Mutants of a minibinder against a bacterial DUF3800 domain-containing protein

Target, a bacterial DUF3800 domain-containing protein (possibly a single domain of it): MFLTYIGESGVTGDTVTDPAQPHQVYTGLFVHESQSISINGEFNALCRRHFGAPLGQEDAPAVMRPADVFQGLGYFSSWPRLKRNELIQDCLGIMVRRETPVVTSYINKQQFVDAKATGNNDYLAPWETPTGPLVNKFFFAVTMFLDELNMSSMSEDQIMSGAMPVTNHSLIVAQNGASMKPRFMGEFLRSDEGIDATGLIDDICFVDQENSVGSQLSNLVAYLVRRWLQNPERPHPYFDGLRDNKVIQVIYPVTV

Starting minibinder: MAEFDFSGMSEEDKEIIKAFLKLPPMDRFIAGDEYFTILYIGFKVLKKNPDKRREFEEFKKKNR

Backbone model:
């Protein structure tokens, strides 16, 4: 079973007009249950190296906010860029070494507003904010990723029997106070795309970000994807490293 | 590239699998609604046709 940790970037509430953050991004970091304890151990070890303690203990920060780490803000305002880069590289190194897949979706918030105004997109018609269609397409991408894994993992006996076993399942792990809502799962599973979703567990586990290594790593990836989307022609060595090492598997734009 | 064996398939399912076989690998690009729709209907056809699942996996191994 996978735990699929939701990360997000570019959420500006119900307001969609932020030219500094034109995209809203969802990531799903897939952590197999057999690796969860060791990934948490590696993350705590890197936090002891960089902060002297695990997150939320002693003088360590409660969370690693991606914008603060990358831009040298808040807790990281006294950190030179090289020191911040070493921390980032250590976090990304966990995902590369552990081969944790990431599935991503995104929506352009201004294009969503413009498409709603014209009324020419039947898919967008029932949604009041960009979050709804984004989450719906994110769940579809997760189910297609699981279908590919389940198809490729069939034994010869399973192929010959005509069985289609669901050997890979995913539990969605979302963050308390973020944009994910329990109703989005039910809405997806009633949709045409979701009715055949056999690998996706039909419930959502909600966690506090400060207690979730997978959620913090997934937030870091979401930040990198959002920055890449804003200026895709510029160098993005961290994003490129995750893509080239097959951590970022696919990026799914919501059509507006 | 080895040819996929479409024998025993309806014309509708044949066209679906032709489109599915032309999809680039998921791990290499931004995937839109057309990609995921073809992927979805392709998996539905393979789920109904066990012999074609084996042929598909052999084709993928040869062409990956």
């Amino acid at each position: 079973m996978f735990l699929t940790y939701i990360g997000e970037s570019g959420v500006t509430g119900d307001t969609v007009t932020d030219p500094a953050q034109p995209h809203q991004v969802y990531t799903g970091l897939f952590v197999h249950e057999s690796q969860s304890i060791s990934i948490n151990g590696e993350f705590n070890a890197l936090c002891r190296r960089h902060f002297g303690a695990p997150l939320g203990q002693e003088d360590a920060p409660a969370v690693m906010r991606p914008a603060d780490v990358f831009q040298g803000l808040g807790y990281f305002s006294s950190w030179p860029r090289l020191k911040r880069n070493e921390l980032i590289q250590d976090c990304l190194g966990i995902m590369v070494r552990r081969e944790t897949p990431v599935v991503t979706s995104y929506i352009n918030k201004q294009q969503f507003v413009d498409a709603k105004a014209t009324g020419n997109n039947d898919y967008l018609a029932p949604w009041e904010t960009p979050t709804g269609p984004l989450v719906n397409k994110f769940f579809f991408a997760v189910t297609m990723f699981l279908d590919e894994l389940n198809m490729s993992s069939m034994s010869e006996d399973q192929i010959m029997s005509g069985a289609m076993p669901v050997t890979n399942h995913s539990l969605i792990v979302a963050q308390n106070g973020a944009s994910m809502k329990p109703r989005f799962m039910g809405e997806f599973l009633r949709s045409d795309e979701g009715i055949d979703a056999t690998g996706l567990i039909d419930d959502i586990c909600f966690v506090d970000q400060e207690n979730s290594v997978g959620s913090q790593l997934s937030n870091l990836v979401a930040y990198l994807v959002r920055r890449w989307l804003q200026n895709p022609e510029r160098p993005h060595p961290y994003f490129d490293g995750l893509r080239d090492n097959k951590v970022i598997q696919v990026i799914y734009p919501v059509t507006v | 590239m080895a040819e996929f064996d479409f024998s025993g398939m309806s014309e509708e399912d044949k066209e679906i699998i032709k489109a599915f076989l032309k999809l680039p690998p998921m791990d290499r690009f931004i995937a839109g609604d057309e990609y995921f729709t073809i992927l979805y209907i392709g998996f539905k056809v393979l789920k109904k046709n066990p012999d074609k699942r084996r042929e598909f996996e052999e084709f993928k191994k040869k062409n990956r």

All structures and binding outcomes here are computer predictions, with designs ranked by how a model rated each interface, and nothing was measured.

1. The first mutant changed binder Asp27 to Tyr, in a loop, and Asp33 to Arg, in helix 2, and ranked lower than the start. Neither design could be placed reliably on the target, so there were no contacts to explain the difference. The start remained the working design.

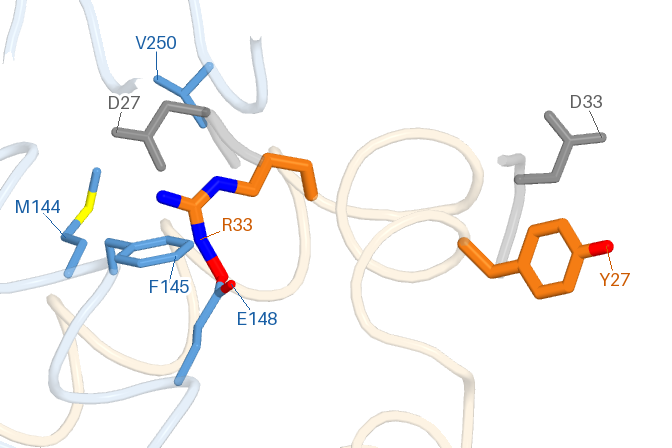
Binder Asp27 to Tyr and Asp33 to Arg near target Met144, Phe145, Glu148 and Val250, with the old binder laid onto the new pose (old side chains gray, new ones orange, target residues blue). The close-ups each come from a single predicted structure, whose polar contacts are dashed; the text follows the consensus of the predictions, so the two can differ.

2. Binder Tyr40 to Arg in helix 2, with Arg53 to Phe in helix 3, came out far ahead in the prediction. The binder now took up a defined position. Its Arg40 lay against target Phe140 and Met144 and hydrogen-bonded to the backbone of Asp192, while its Phe53 settled among target Met151, Met154, Gly162, Ala163 and Met164. An aromatic ring plausibly suited that methionine-rich patch better than a charged side chain, although either mutation could have driven the gain. Both were carried forward.

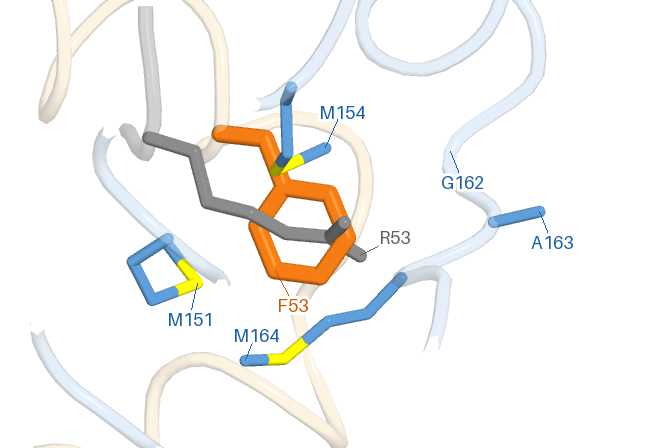
Binder Arg53 to Phe among target Met151, Met154, Gly162, Ala163 and Met164.

3. Thr37 to Asp and Phe43 to Lys, both in binder helix 2, were together predicted to be very harmful. In the working design, Thr37 had grazed target Phe140, and Phe43 had rested on target Asp147, Glu148 and Met151. The mutant had no dependable placement, perhaps because charged groups were costly to bury beside nonpolar side chains. It was set aside.

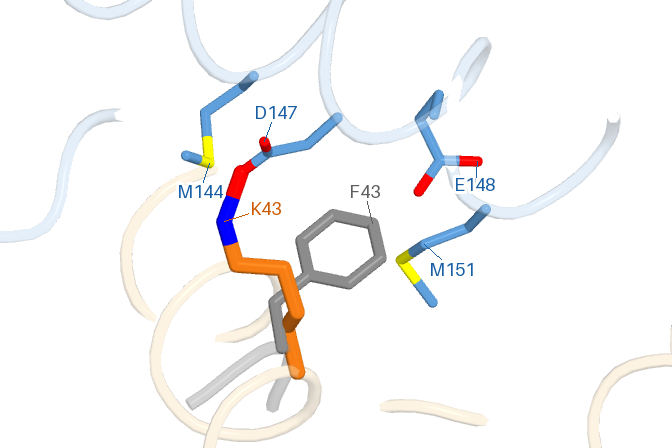
Binder Phe43 to Lys beside target Met144, Asp147, Glu148 and Met151.

4. With Glu57 to Val alone, in binder helix 3, the design ranked much higher. The glutamate had contacted only target Ile159, whereas valine also reached Met151 and Met154, so a compact hydrophobic side chain seemed the better match for this greasy surface. Elsewhere, binder Met26, Leu39 and Arg54 picked up contacts with target Met144, Glu148 and Met160, respectively. The gain came despite the loss of binder Arg40's hydrogen bond to target Asp192 and of a salt bridge from binder Arg54 to target Glu156. Val57 joined the working design.

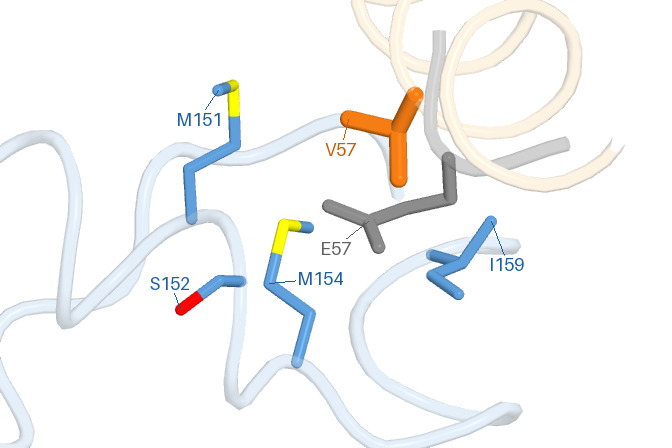
Binder Glu57 to Val with target Met151, Ser152, Met154 and Ile159.

5. Binder Phe43 to Lys, this time by itself, ranked far worse than the working design. The ring had covered target Asp147, Glu148, Met151 and Met164. Lysine kept Asp147 and Met164 and formed a salt bridge with the aspartate, but binder Lys47 lost its own bridge to that same residue. The mutant apparently traded one ion pair for another while giving up the ring's packing. Phe43 was retained.

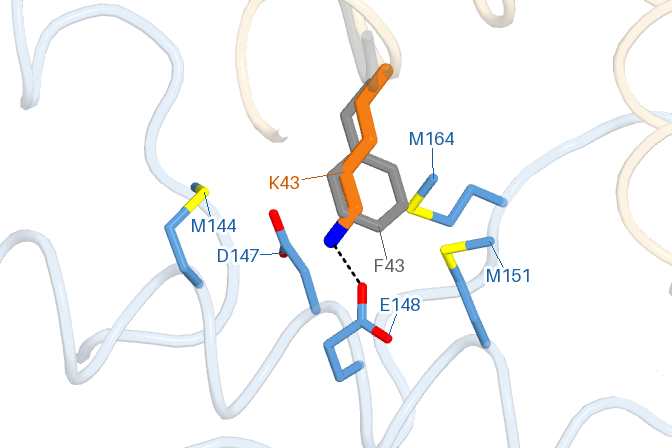
Binder Phe43 to Lys against target Met144, Asp147, Glu148, Met151 and Met164.

6. The mutant carrying binder Arg40 to Thr and Phe53 to Ile fell far behind. Arg40 had stretched across target Phe140, Asp192 and Glu193, whereas threonine only brushed Phe140 and Met144. Binder Ile53 still met target Met154 and Met164 but no longer Met151 or Ala163. Both β-branched replacements were probably too short for their sites, though their separate costs were unknown. Neither was kept.

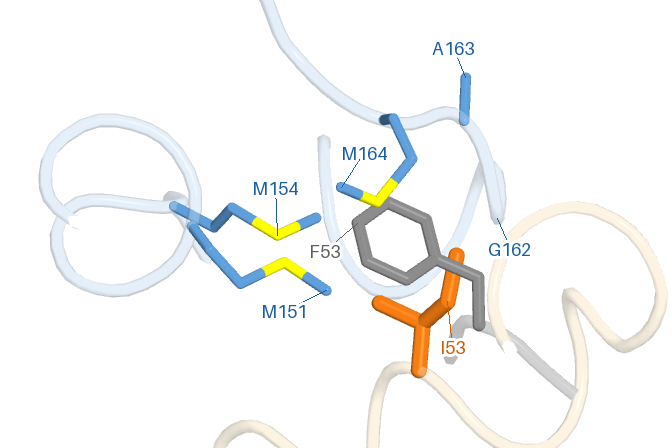
Binder Phe53 to Ile with target Met151, Met154, Gly162, Ala163 and Met164.

7. Changing Phe36 to Pro and Phe43 to Tyr in binder helix 2 lowered the ranking sharply. Phe36 had been seated among target Phe140, Ala141, Met144, Val250 and Tyr252, and the mutant could no longer be positioned with confidence. Proline removed that ring and, lacking a backbone NH, may also have disturbed the helix. The effect of the added hydroxyl at binder position 43 could not be separated out. The working design was unchanged.

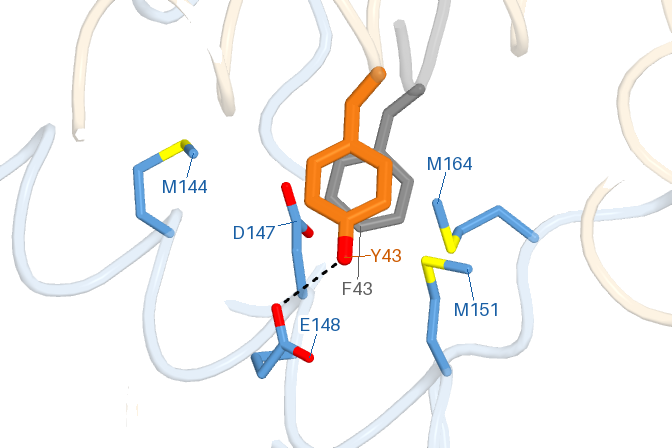
Binder Phe43 to Tyr near target Met144, Asp147, Glu148, Met151 and Met164.

8. Binder Ile30 to Leu, in the strand, and Glu58 to Ala, in helix 3, were predicted to be harmless, leaving the ranking about level. Leucine touched target Trp228, Ile251 and Pro253 just as isoleucine had, which suggested that either aliphatic shape fitted there. Alanine kept only a trace of the glutamate's contact with target Ile159, so that contact probably mattered little. With no clear gain, the pair was not adopted.

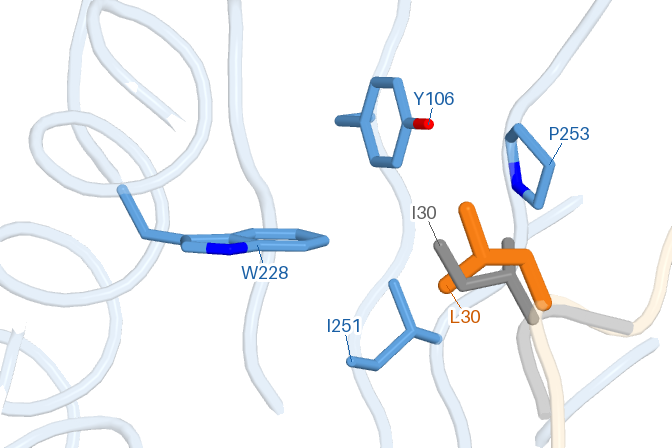
Binder Ile30 to Leu beside target Tyr106, Trp228, Ile251 and Pro253.

9. Phe36 to Met with Lys47 to Met, both in binder helix 2, ranked much lower. Met36 preserved most of the ring's contacts but lost target Val250. Met47 lay against target Ala163 and Met164 in place of the lysine's salt bridge to Asp147. A more flexible side chain at position 36, the missing charge at 47, or both could have been responsible, and a new salt bridge from binder Arg40 to target Asp196 did not compensate. Both mutations were dropped.

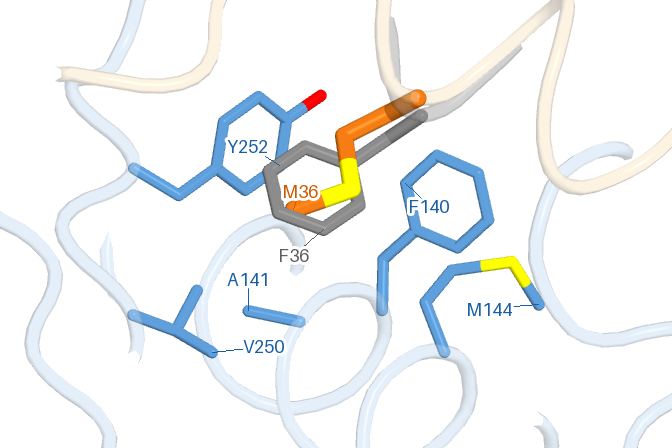
Binder Phe36 to Met among target Phe140, Ala141, Met144, Val250 and Tyr252.

10. The prediction put binder Phe43 to Arg, paired with Lys61 to Val in helix 3, far behind the working design. Arg43 formed salt bridges with target Asp147 and Glu148 and a hydrogen bond to the backbone of Met144. However, it lost the ring's contact with target Met151, and binder Lys47 again lost its bridge to target Asp147. Val61 made no lasting contact where lysine had touched target Ile159. As in mutant 5, ion pairs seemed a poor substitute for the ring, though the second mutation may have contributed. The mutant was discarded.

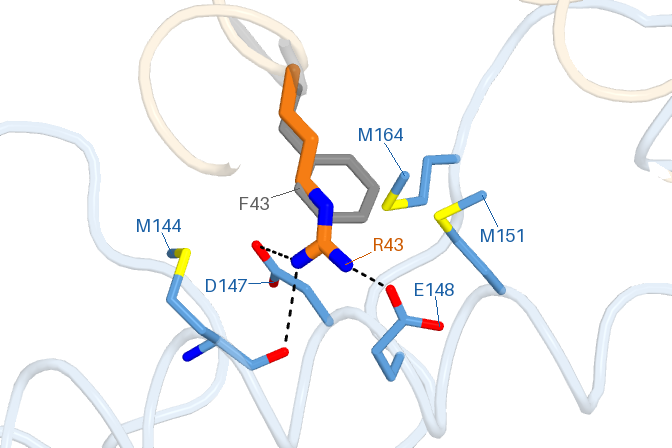
Binder Phe43 to Arg with target Met144, Asp147, Glu148, Met151 and Met164.

11. Binder Arg40 to Asn, together with Pro50 to Thr in helix 3, was predicted to be strongly harmful. Asparagine sat on target Phe140 and Met144 without reaching Asp192 or Glu193, and threonine only skimmed target Gly162, on which proline had rested. This agreed with mutant 6 in suggesting that a long, positive side chain suited the target's acidic loop, but neither mutant isolated position 40. Arg40 and Pro50 stayed in the binder.

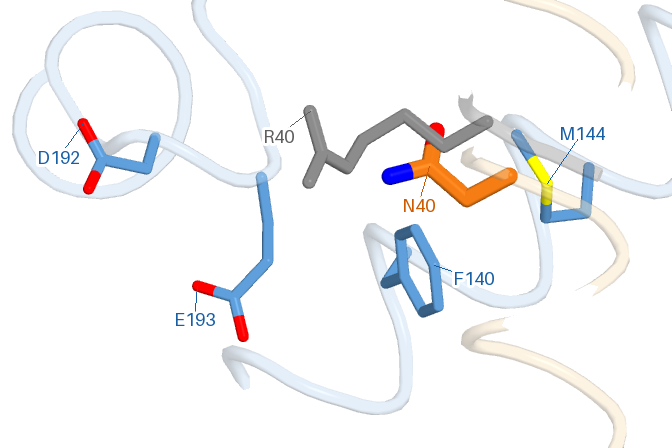
Binder Arg40 to Asn near target Phe140, Met144, Asp192 and Glu193.

12. A mutant with Leu39 to Phe in binder helix 2 and Arg54 to Ile in helix 3 ranked far lower. Phenylalanine added target Asp147 and Met151 to the leucine's contacts with Met144 and Glu148, but neighbouring binder Phe43 lost target Glu148 and Met164. The two rings may have competed for one surface. Binder Ile54 kept target Ile159 and lost Met160, another possible cost. Neither mutation was carried forward.

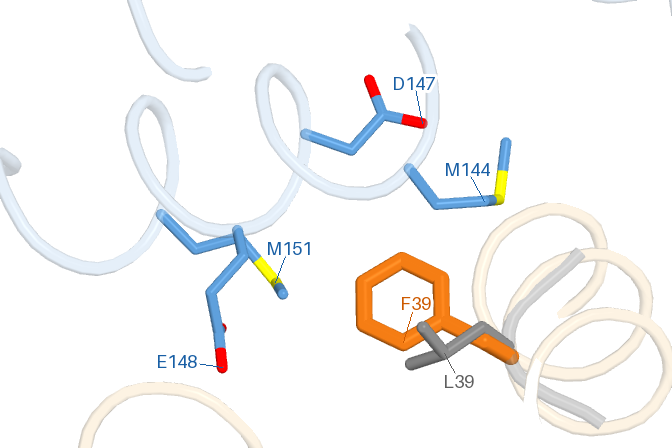
Binder Leu39 to Phe against target Met144, Asp147, Glu148 and Met151.

13. The single binder mutation Phe43 to His ranked worse, though by less than lysine had at this position. Histidine held on to target Asp147, Glu148 and Met151 and added a hydrogen bond to Glu148, but did not reach Met164. A flat ring seemed to preserve much of the fit, with the smaller, more polar imidazole less suited to the nearby methionines. The working design kept its phenylalanine.

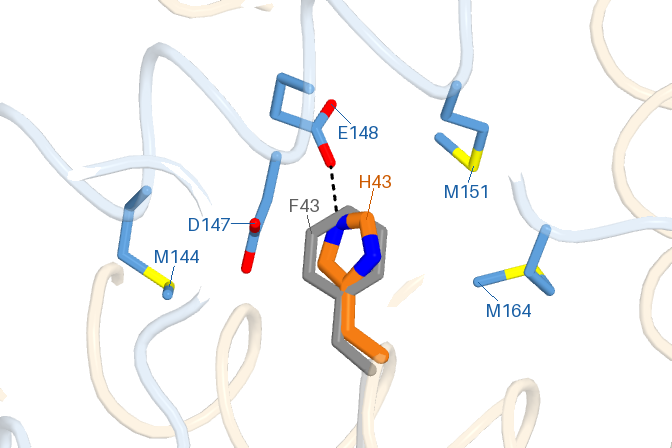
Binder Phe43 to His beside target Met144, Asp147, Glu148, Met151 and Met164.

14. Phe36 to Tyr and Thr37 to Trp, adjacent in binder helix 2, came out behind by a wide margin. Tyrosine retained target Phe140, Met144 and Tyr252 but lost Ala141 and Val250. Tryptophan spread over target Phe140, Asp192 and Glu193, where threonine had hardly touched Phe140, and binder Arg40 lost its contact with target Glu193. The hydroxyl may have fitted poorly in a nonpolar site, or the indole may have crowded the arginine. Both mutations were left out.

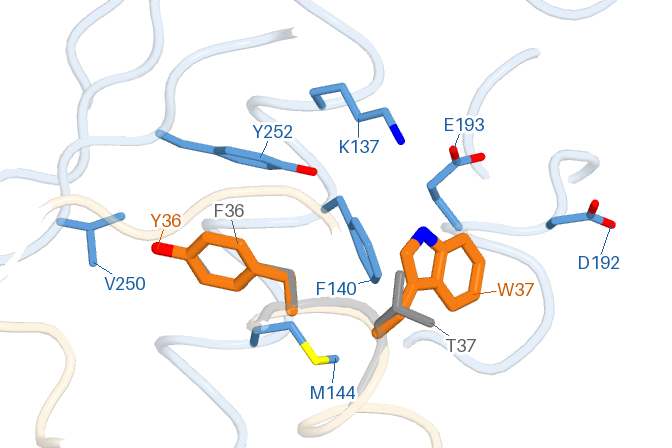
Binder Phe36 to Tyr and Thr37 to Trp with target Phe140, Met144, Asp192, Glu193, Val250 and Tyr252.

15. Binder Phe29 to Ile, in the strand, combined with Phe53 to Tyr, was predicted to be helpful. Ile29 lightly touched target Arg243, where phenylalanine had made no persistent contact. Tyr53 stayed on target Met151, Met154 and Met164 and exchanged Ala163 for Pro165. Elsewhere, binder Lys44 gained contact with target Asp196, binder Lys47 hydrogen-bonded to target Thr198, and binder Pro50 moved from target Gly162 to Met164. The gain may have reflected a small resettling of the interface and could not be assigned to either mutation alone. Both entered the working design.

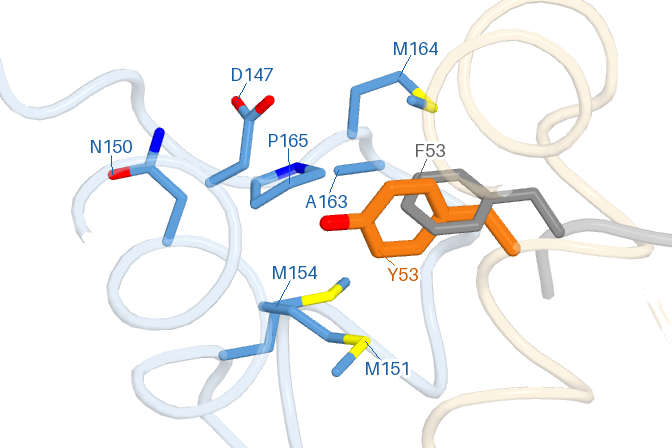
Binder Phe53 to Tyr among target Met151, Met154, Ala163, Met164 and Pro165.

Mutant 15 was the best design overall, ranking far above the start with a confidently predicted interface. It carried Phe29 to Ile, Tyr40 to Arg, Arg53 to Tyr (by way of Phe) and Glu57 to Val.

Final minibinder: MAEFDFSGMSEEDKEIIKAFLKLPPMDRIIAGDEYFTILRIGFKVLKKNPDKYREFVEFKKKNR

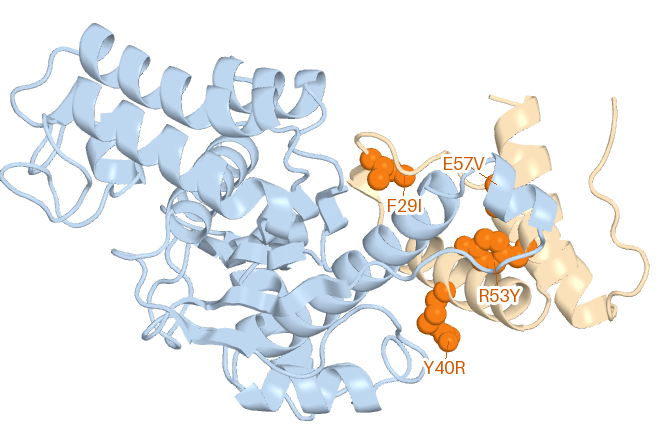
The whole final complex, with the target pale blue, the binder pale orange and the side chains that differ from the start as orange spheres.

Against this target, the predictions favored hydrophobic packing bordered by charged contacts. In binder helix 2, they preferred phenylalanine at position 36, against target Phe140, Met144, Val250 and Tyr252, and at position 43, across target Asp147, Glu148 and Met151. In helix 3, they preferred an aromatic ring at 53 and valine at 57, covering the target's patch of Met151, Met154, Ile159 and Met164. Only positions 43 and 57 were tested by single mutations, so the other preferences are less certain.

Around that core, binder position 30 accepted isoleucine or leucine against target Trp228, Ile251 and Pro253, next to a backbone hydrogen bond between binder Ala31 and target Ile251. The best design also had a long Arg40 reaching from target Phe140 to Glu193, and salt bridges from binder Asp33, Lys44 and Lys47 to target Lys137, Asp196 and Asp147, respectively.

The predictions argued most directly against glutamate at binder position 57 and against charged or polar replacements at 43, even when these formed new salt bridges or hydrogen bonds. Paired mutations also counted against replacing Phe36, shortening Arg40, removing the ring at 53, and adding bulky aromatics at 37 or 39, where they may crowd neighbours already in contact with the target.